Interface edits in a nanobody against an EthD domain-containing protein

The target was an EthD domain-containing protein from an uncultured Rubrobacteraceae bacterium.

Target sequence: MTKAMFTLYRRTDMSGDQFRDYWQNTHALIAVKMPGLKKYVQNHALATEEGEPPIAGIAEVYFDSVETMQDALSSPEGEAAIADLQNFTDAEKTTTVVVDEVEVV

Starting nanobody, numbered sequentially along the chain: QVQLVESGGGLVQAGGSLRLSCAASERIGRFMAFGWFRQAPGKEREFVAAISWIGGRTDYADSVKGRFTISRDNNKNTISLQMNSLKPEDTAVYYCAADLSTYELRDEEYYDHWGQGTQVTVSS

Predicted complex (target, then binder):
């Protein structure tokens, strides 16, 4: 399976709880509508005694192929999901990598 | 098969402006990063500017920062490079490139798709 990983940064005008709530309960409903999406995983960074971490989380989206992923991201649903990132993330800082997942254990 | 086609090159006097465009044969939303690179005669190709799809994150070579602006237009399906305050050392063939990753925006080795280039000549 083809996977894209998105490193997400919290908007400076949102609390960590507001970021996590929006991602789980609002953004997720938008993101799961992408055509051909096989799996959507949210990795929420844990807060520490030091406060909120610099990276707020990592999103993972799974597709059957690079072509299926490209089709999904260029669809109206994919464009809506990307556009929604500005509502809870510092989208300018977002980084993306496409990976081939190797499960070792 | 993805094709990228540059346009907007030409001859301009120093201090002038040009706007380059990069048209894609497929929707540009299929790619996560776009870059402009340039190659002067007898020199290696060098990074000029890049833009990521998500959030519009941009990066510029120090030599062009403040003078050049990269942008994308999903409605026109193009990536543009606005070049202001042009100097003779900006003379080069300019290439548009696209990739599925934003990991290394400056490194040409990470770009899988390239245009044929457009000539920019800046006269003194």
């Amino acid at each position: 399976m083809t996977k894209a990983m998105f490193t997400l940064y919290r908007r400076t005008d949102m609390s960590g709880d507001q970021f996590r709530d929006y991602w789980q309960n609002t953004h997720a409903l938008i993101a799961v509508k992408m055509p051909g999406l096989k799996k959507y995983v949210q990795n929420h960074a844990l807060a520490t005694e030091e406060g909120e971490p610099p990276i707020a989380g990592i999103a993972e989206v799974y597709f059957d192929s690079v072509e299926t992923m490209q089709d999904a991201l260029s669809s109206p649903e994919g464009e809506a999901a990307i556009a929604d990132l500005q509502n809870f993330t510092d989208a300018e800082k977002t980084t993306t990598v496409v990976v081939d997942e190797v499960e070792v254990v | 098969q993805v094709q990228l086609v540059e346009s907007g090159g030409g001859l301009v006097q120093a201090g002038g402006s040009l706007r380059l465009s990069c048209a894609a044969s497929e929707r540009i939303g299929r790619f996560m990063a776009f870059g402009w690179f340039r190659q002067a005669p007898g020199k290696e190709r060098e990074f000029v500017a890049a833009i990521s799809w998500i959030g519009g994150r941009t990066d510029y070579a120090d030599s062009v920062k403040g003078r050049f602006t990269i942008s994308r237009d999903n409605n026109k399906n193009t990536i543009s490079l606005q070049m202001n305050s042009l100097k003779p050392e900006d003379t080069a063939v300019y290439y548009c490139a696209a990739d599925l990753s934003t990991y290394e925006l400056r490194d040409e080795e990470y770009y899988d798709h390239w245009g044929q280039g457009t000539q920019v000549t800046v006269s003194s």

All structures and outcomes were computed predictions, not experimental measurements.

The first mutant, F31M+L100P, scored below the starting design, which remained the incumbent. Binder L100 in CDR3 had rested against target V66 and Q70, both helical residues, while F31 in CDR1 only grazed Q70. The mutant could not be placed reliably on the target. Proline may have shortened the hydrophobic reach of position 100 and constrained the loop.

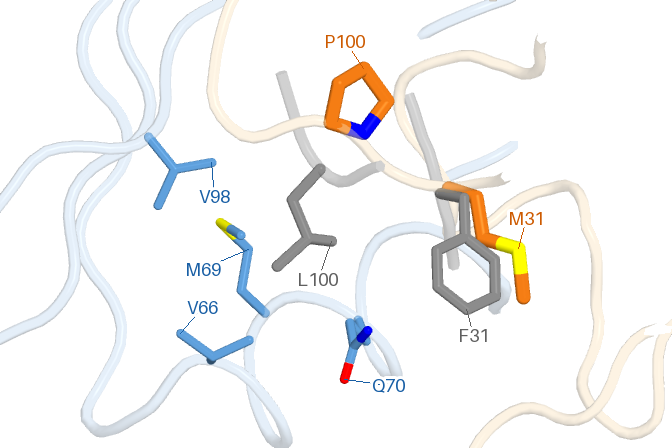
L100P+F31M overlaid on the earlier pose near target V66, M69, Q70 and V98, with old side chains gray, new ones orange and target residues blue. These views use one predicted model apiece and draw its polar contacts as dashes; the text follows the consensus of the predictions, so the two can differ.

I54L+S101T also scored below the incumbent. Binder I54 in CDR2 had nestled among target F6, I82 and T94, and S101 in CDR3 had hydrogen-bonded to the backbone of target T96. Although both edits were conservative, no dependable binding mode emerged, suggesting that side-chain branching mattered at one or both sites.

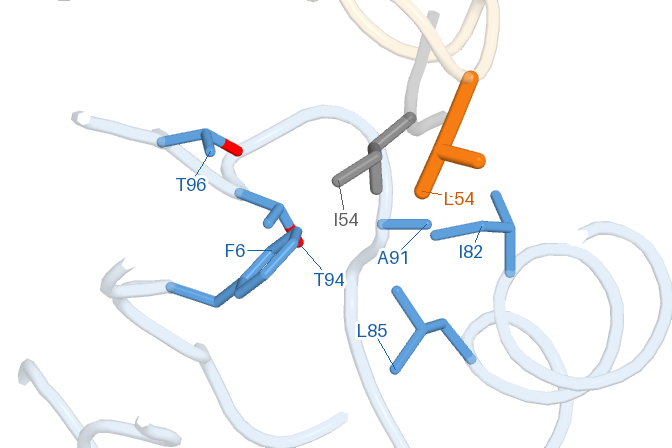
I54L on the earlier pose, among target F6, I82, L85 and T94.

With R30H+I54K, the design scored below the incumbent and its placement was uncertain. Binder R30 in CDR1 had formed a hydrogen bond with target Q70 and a salt bridge with D71, which a shorter, mostly neutral histidine would struggle to reproduce. Lysine at binder position 54 probably suited the hydrophobic surface of target F6 and I82 poorly.

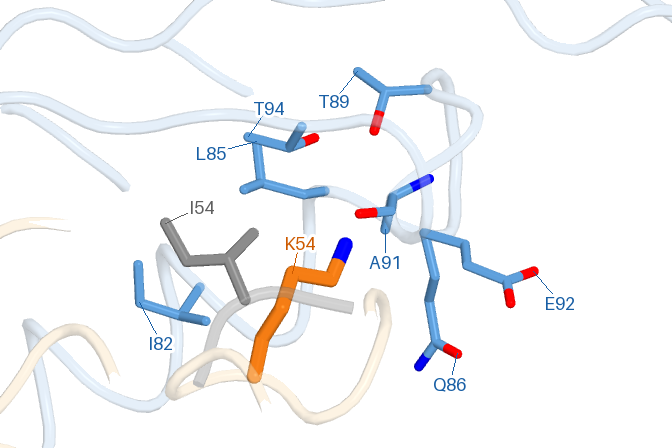
I54K on the earlier pose, near target I82, L85, E92 and T94.

G55P+L100K came in below the incumbent. Binder G55 in CDR2 had lain at the fringe of target A91 and E92, and L100 had covered target V66 and Q70. The new contacts could not be trusted, but proline could have strained CDR2, and lysine would have brought charge to a partly nonpolar patch.

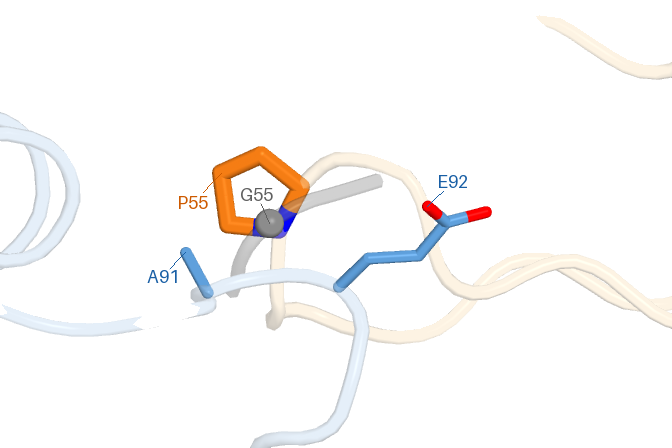
G55P on the earlier pose, beside target A91 and E92.

The CDR1 mutant G29Q+R30Q scored below the incumbent and had no well-defined position on the target. Glutamine could still offer hydrogen bonds at binder position 30, but lacked the charge for a salt bridge with target D71. It also added bulk where binder G29 had skimmed target L73 and S74. Either change could have been responsible.

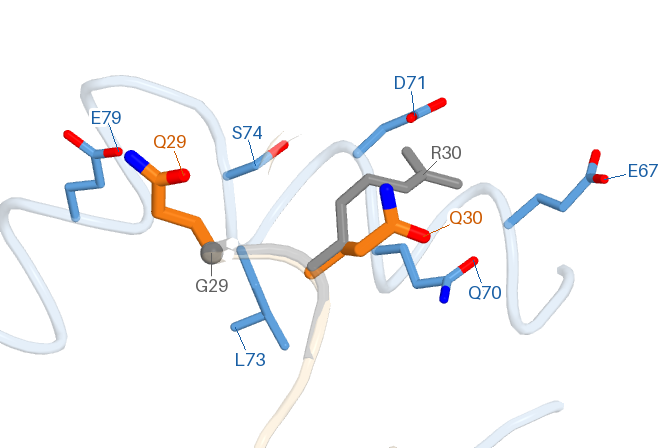
R30Q+G29Q on the earlier pose, with target Q70, D71, S74 and E79.

R27W+G29A, also in CDR1, scored below the incumbent. Binder R27 had leaned on target S74 and hydrogen-bonded to its backbone, with G29 close by. A rigid, uncharged tryptophan may have been a poor substitute for the flexible arginine, although the modelled complex was too uncertain to show this, and the alanine's effect was not isolated.

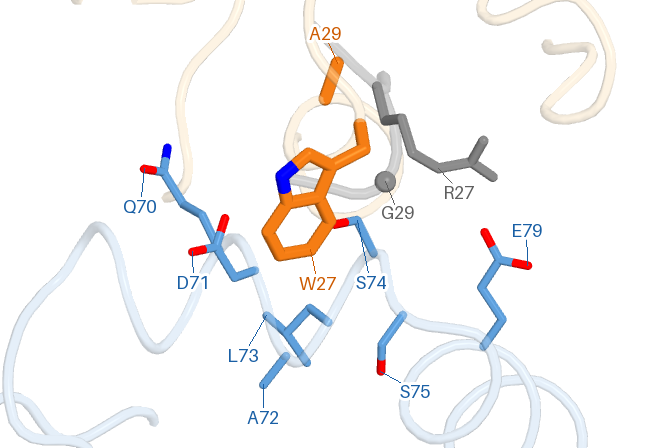
R27W+G29A on the earlier pose, with target L73, S74, S75 and E79.

S101N+E108R scored far above the starting design and became the incumbent. Binder S101 had bonded to the backbone of target T96, whereas N101 lay against V97 and bonded to the backbone of V98, farther along the same strand. Binder W53 also gained contact with target E79. Position 108 in CDR3 made no consistent target contact before or after. The longer reach of asparagine's amide was therefore a plausible explanation, but an indirect effect of the charge reversal could not be excluded.

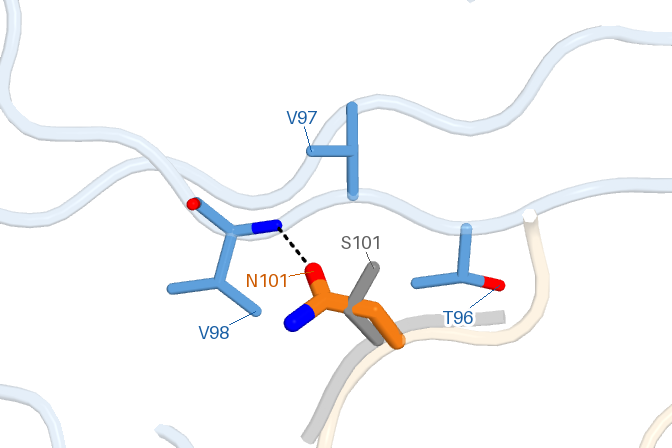
S101N alongside target T96, V97 and V98.

Added to that design, I28L+W53Y scored above it, and both edits were carried forward. In CDR2, binder W53 had spanned target L73, E79 and I82, while the smaller Y53 kept only I82. Neither residue at CDR1 position 28 engaged the target consistently, but neighboring binder R27 gained a salt bridge with target E79. The smaller ring may have freed E79 for this pairing, or leucine may have adjusted the loop.

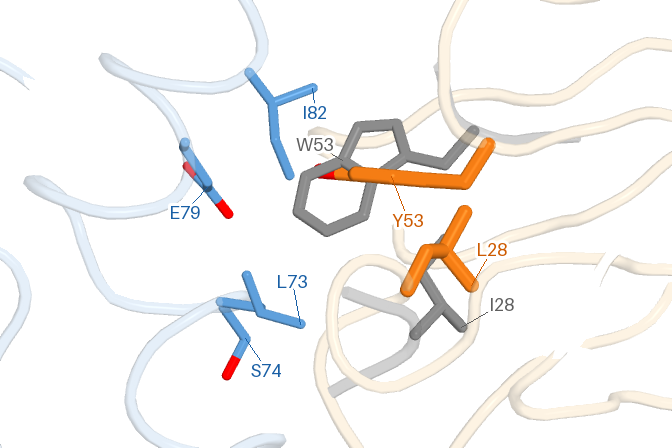
W53Y+I28L with target L73, S74, E79 and I82.

Y53W+N101Y fell far below the new incumbent, with no credible docking arrangement. The edits disturbed binder Y53's contact with target I82 and replaced the N101 side chain at the bond to the V98 backbone. Tryptophan had been accommodated at position 53 earlier, so suspicion fell more on fitting a bulky tyrosine beside the target strand.

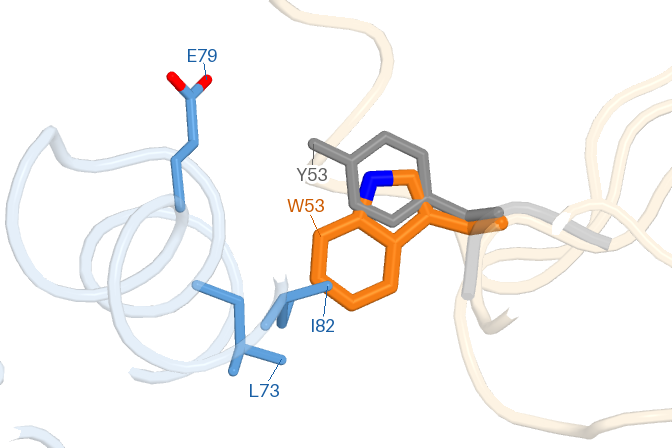
Y53W on the earlier pose, near target L73, E79 and I82.

The CDR3 pair L100P+Y103R scored far below the incumbent. Binder L100 had been resting on target Q70, and Y103 had only brushed T96. The mutant's contacts were unresolved. Proline at position 100 again accompanied a loss, consistent with a distorted loop, though exchanging an aromatic ring for a charge at 103 could also have hurt.

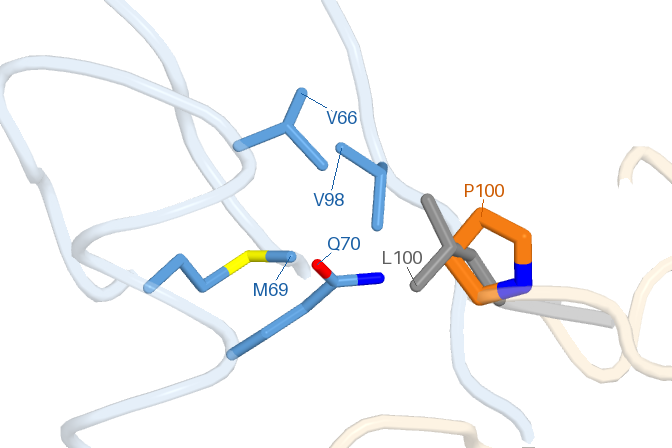
L100P with target V66, M69, Q70 and V98.

For G55S+L100I, the result was far below the incumbent. Binder S55 made fuller contact with target E92 than glycine had, but I100 met target V98 instead of Q70, and binder I54 lost a contact it had been making with target L85. The edits seemed to have shifted the fit at both CDR2 and CDR3. Keeping a hydrophobic residue at position 100 was not enough in this pairing.

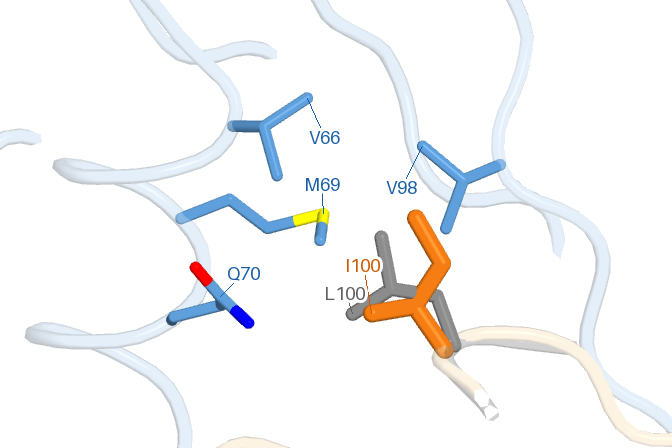
L100I among target V66, M69, Q70 and V98.

G55S+L100E likewise scored far below the incumbent, this time without a reliable model of the complex. Serine again replaced the binder glycine near target A91 and E92, while glutamate replaced the leucine against Q70. Taking a carboxylate out of water beside target V66 was probably unfavorable, but the shared G55S edit could have contributed to both losses.

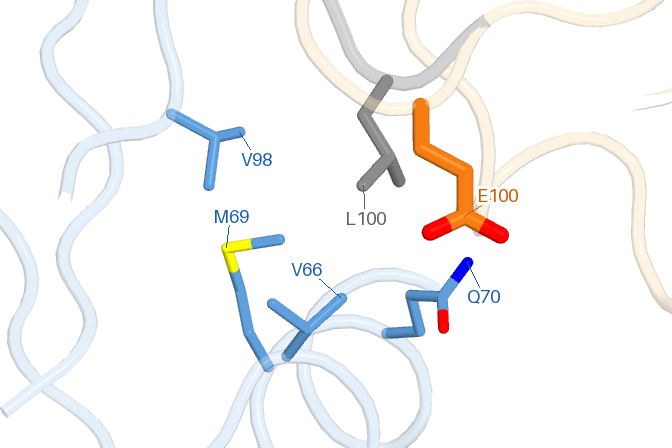
L100E on the earlier pose, near target V66, M69, Q70 and V98.

L100T+T102H landed far below the incumbent, and its orientation on the target was unclear. Binder T102 in CDR3 had paired backbone to backbone with target T96, as neighboring β-strands do. A histidine ring might have obstructed that close approach, while threonine at 100 offered less nonpolar surface to target Q70 than leucine had.

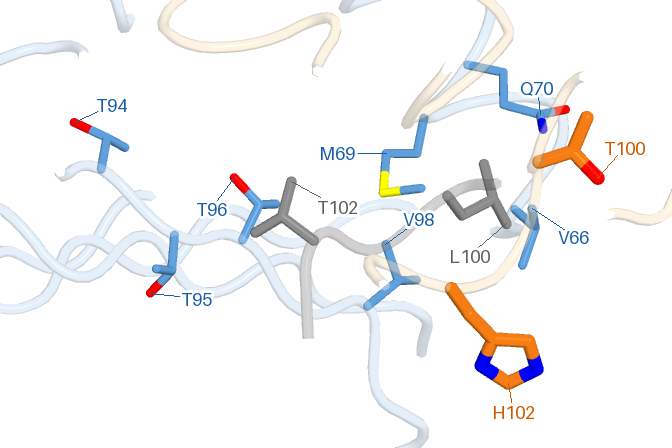
L100T+T102H with target V66, Q70, T94, T95 and T96.

R57K+N101T scored below the incumbent. In CDR2, binder K57 still lay against target E92 but lost the hydrogen bond that arginine had made to its backbone. Binder T101 only grazed target T96 and V98, giving up asparagine's bond to the V98 backbone. Charge and polarity were conserved, so the loss suggested that the reach and geometry of the bonding groups mattered.

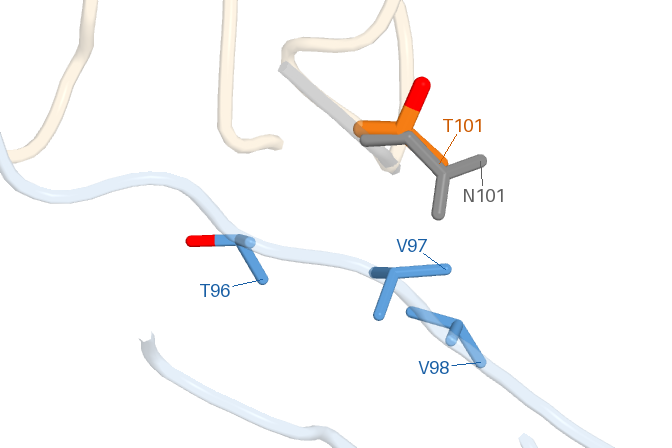
N101T beside target T96, V97 and V98.

G29L+N101H put the design far below the incumbent and left its binding mode in doubt. Leucine may have crowded the spot where binder G29 approached target L73 and S74. Histidine can form hydrogen bonds, but its ring may not have fitted where binder N101 met the backbone of target V98.

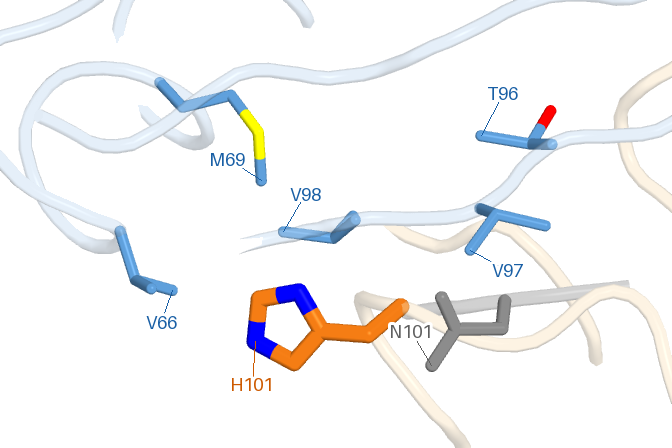
N101H on the earlier pose, with target V66, M69, T96, V97 and V98.

Next, G29P+T102L scored far below the incumbent. Proline restricted the binder backbone near target L73 and S74, and leucine replaced a small hydroxyl-bearing residue at the pairing with target T96. No trustworthy complex was obtained, so loop strain and crowding at the strand remained only possible causes.

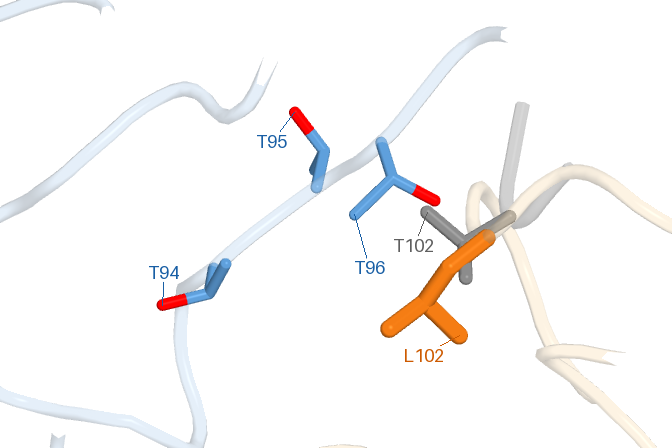
T102L next to target T94, T95 and T96.

F31L+G55R finished far below the incumbent, with no settled placement. Binder F31 had made only glancing contact with target Q70, as had G55 with A91 and E92, so the contacts did not explain so large a drop. These residues may instead have supported the shapes of their loops.

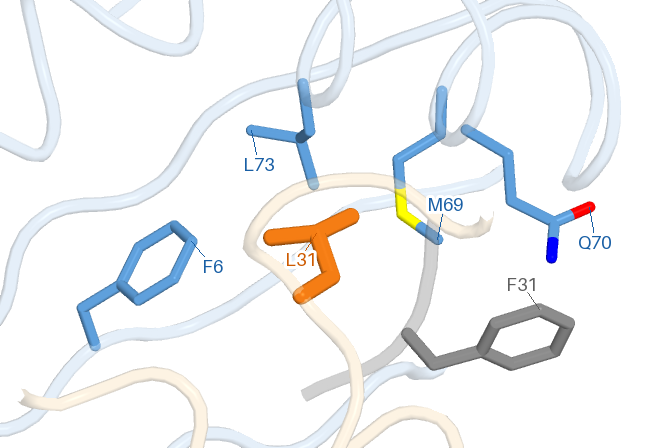
F31L on the earlier pose, near target F6, M69, Q70 and L73.

Y53F+L100K scored far below the incumbent, and its interface could not be read with confidence. Phenylalanine retained the ring that binder Y53 had set against target I82, dropping only the hydroxyl. Lysine in place of the leucine on target Q70 was the more drastic change and had appeared in an earlier loss, making it the likelier cause.

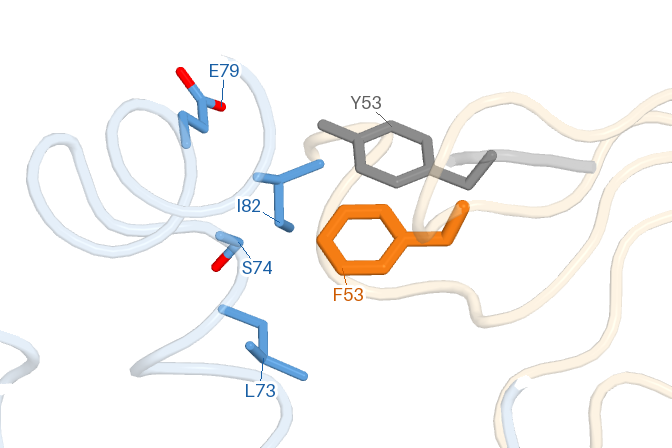
Y53F with target L73, S74, E79 and I82.

G29S+T102S scored above the incumbent and replaced it. Where binder G29 had hardly reached target L73 and S74, S29 sat against S74 and E79 and hydrogen-bonded to E79. Binder S102 preserved threonine's bonds to the target T96 backbone. Elsewhere, binder R27 settled against target E79, L100 regained V66 and N101 regained V97, although R30 lost a hydrogen bond to Q70. Small hydroxyl-bearing side chains appeared to suit both sites, but their contributions were not separated.

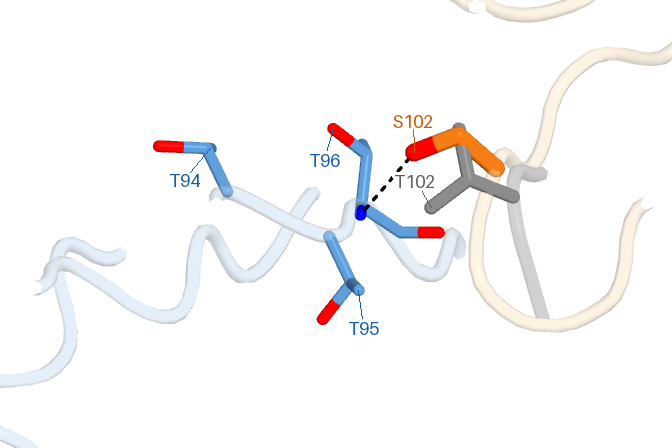
T102S alongside target T94, T95 and T96.

That mutant was the best design overall. It carried I28L+G29S+W53Y+S101N+T102S+E108R, scored far above the start and had a confidently predicted interface.

Final sequence: QVQLVESGGGLVQAGGSLRLSCAASERLSRFMAFGWFRQAPGKEREFVAAISYIGGRTDYADSVKGRFTISRDNNKNTISLQMNSLKPEDTAVYYCAADLNSYELRDREYYDHWGQGTQVTVSS

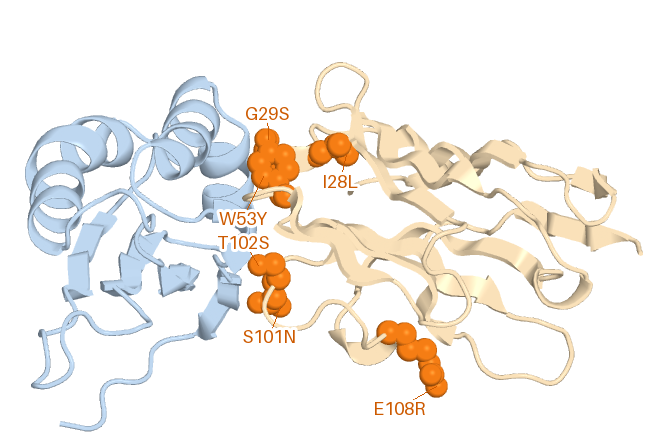
The whole final complex, with the target pale blue, the binder pale orange and side chains that differ from the start as orange spheres.

The predictions favored a binder that met the target's strand with compact polar residues and covered the nearby helical surfaces with hydrophobic ones. In CDR3, this meant asparagine at 101 for target V97 and the V98 backbone, serine or threonine at 102 for the T96 backbone, and leucine at 100 against V66 and Q70. In CDR2, it meant isoleucine at 54 among target F6, I82, L85 and T94, an aromatic residue at 53 (tyrosine in the best design) on I82, and arginine at 57 to reach the E92 backbone. In CDR1, the favored arrangement set arginines 27 and 30 opposite the acidic target residues E79 and D71, with serine at 29 bonding to E79 and the unedited M32 resting on T96.

The predictions disfavored mutants with rings or threonine at binder position 101, bulk at 102, leucine or lysine at 54, or replacements for the interface arginines. Every mutant that changed L100, G55 or F31 also scored below its incumbent, as did those placing alanine, glutamine, leucine or proline at 29. Because all edits came in pairs, these single-position preferences were inferences about predicted binding.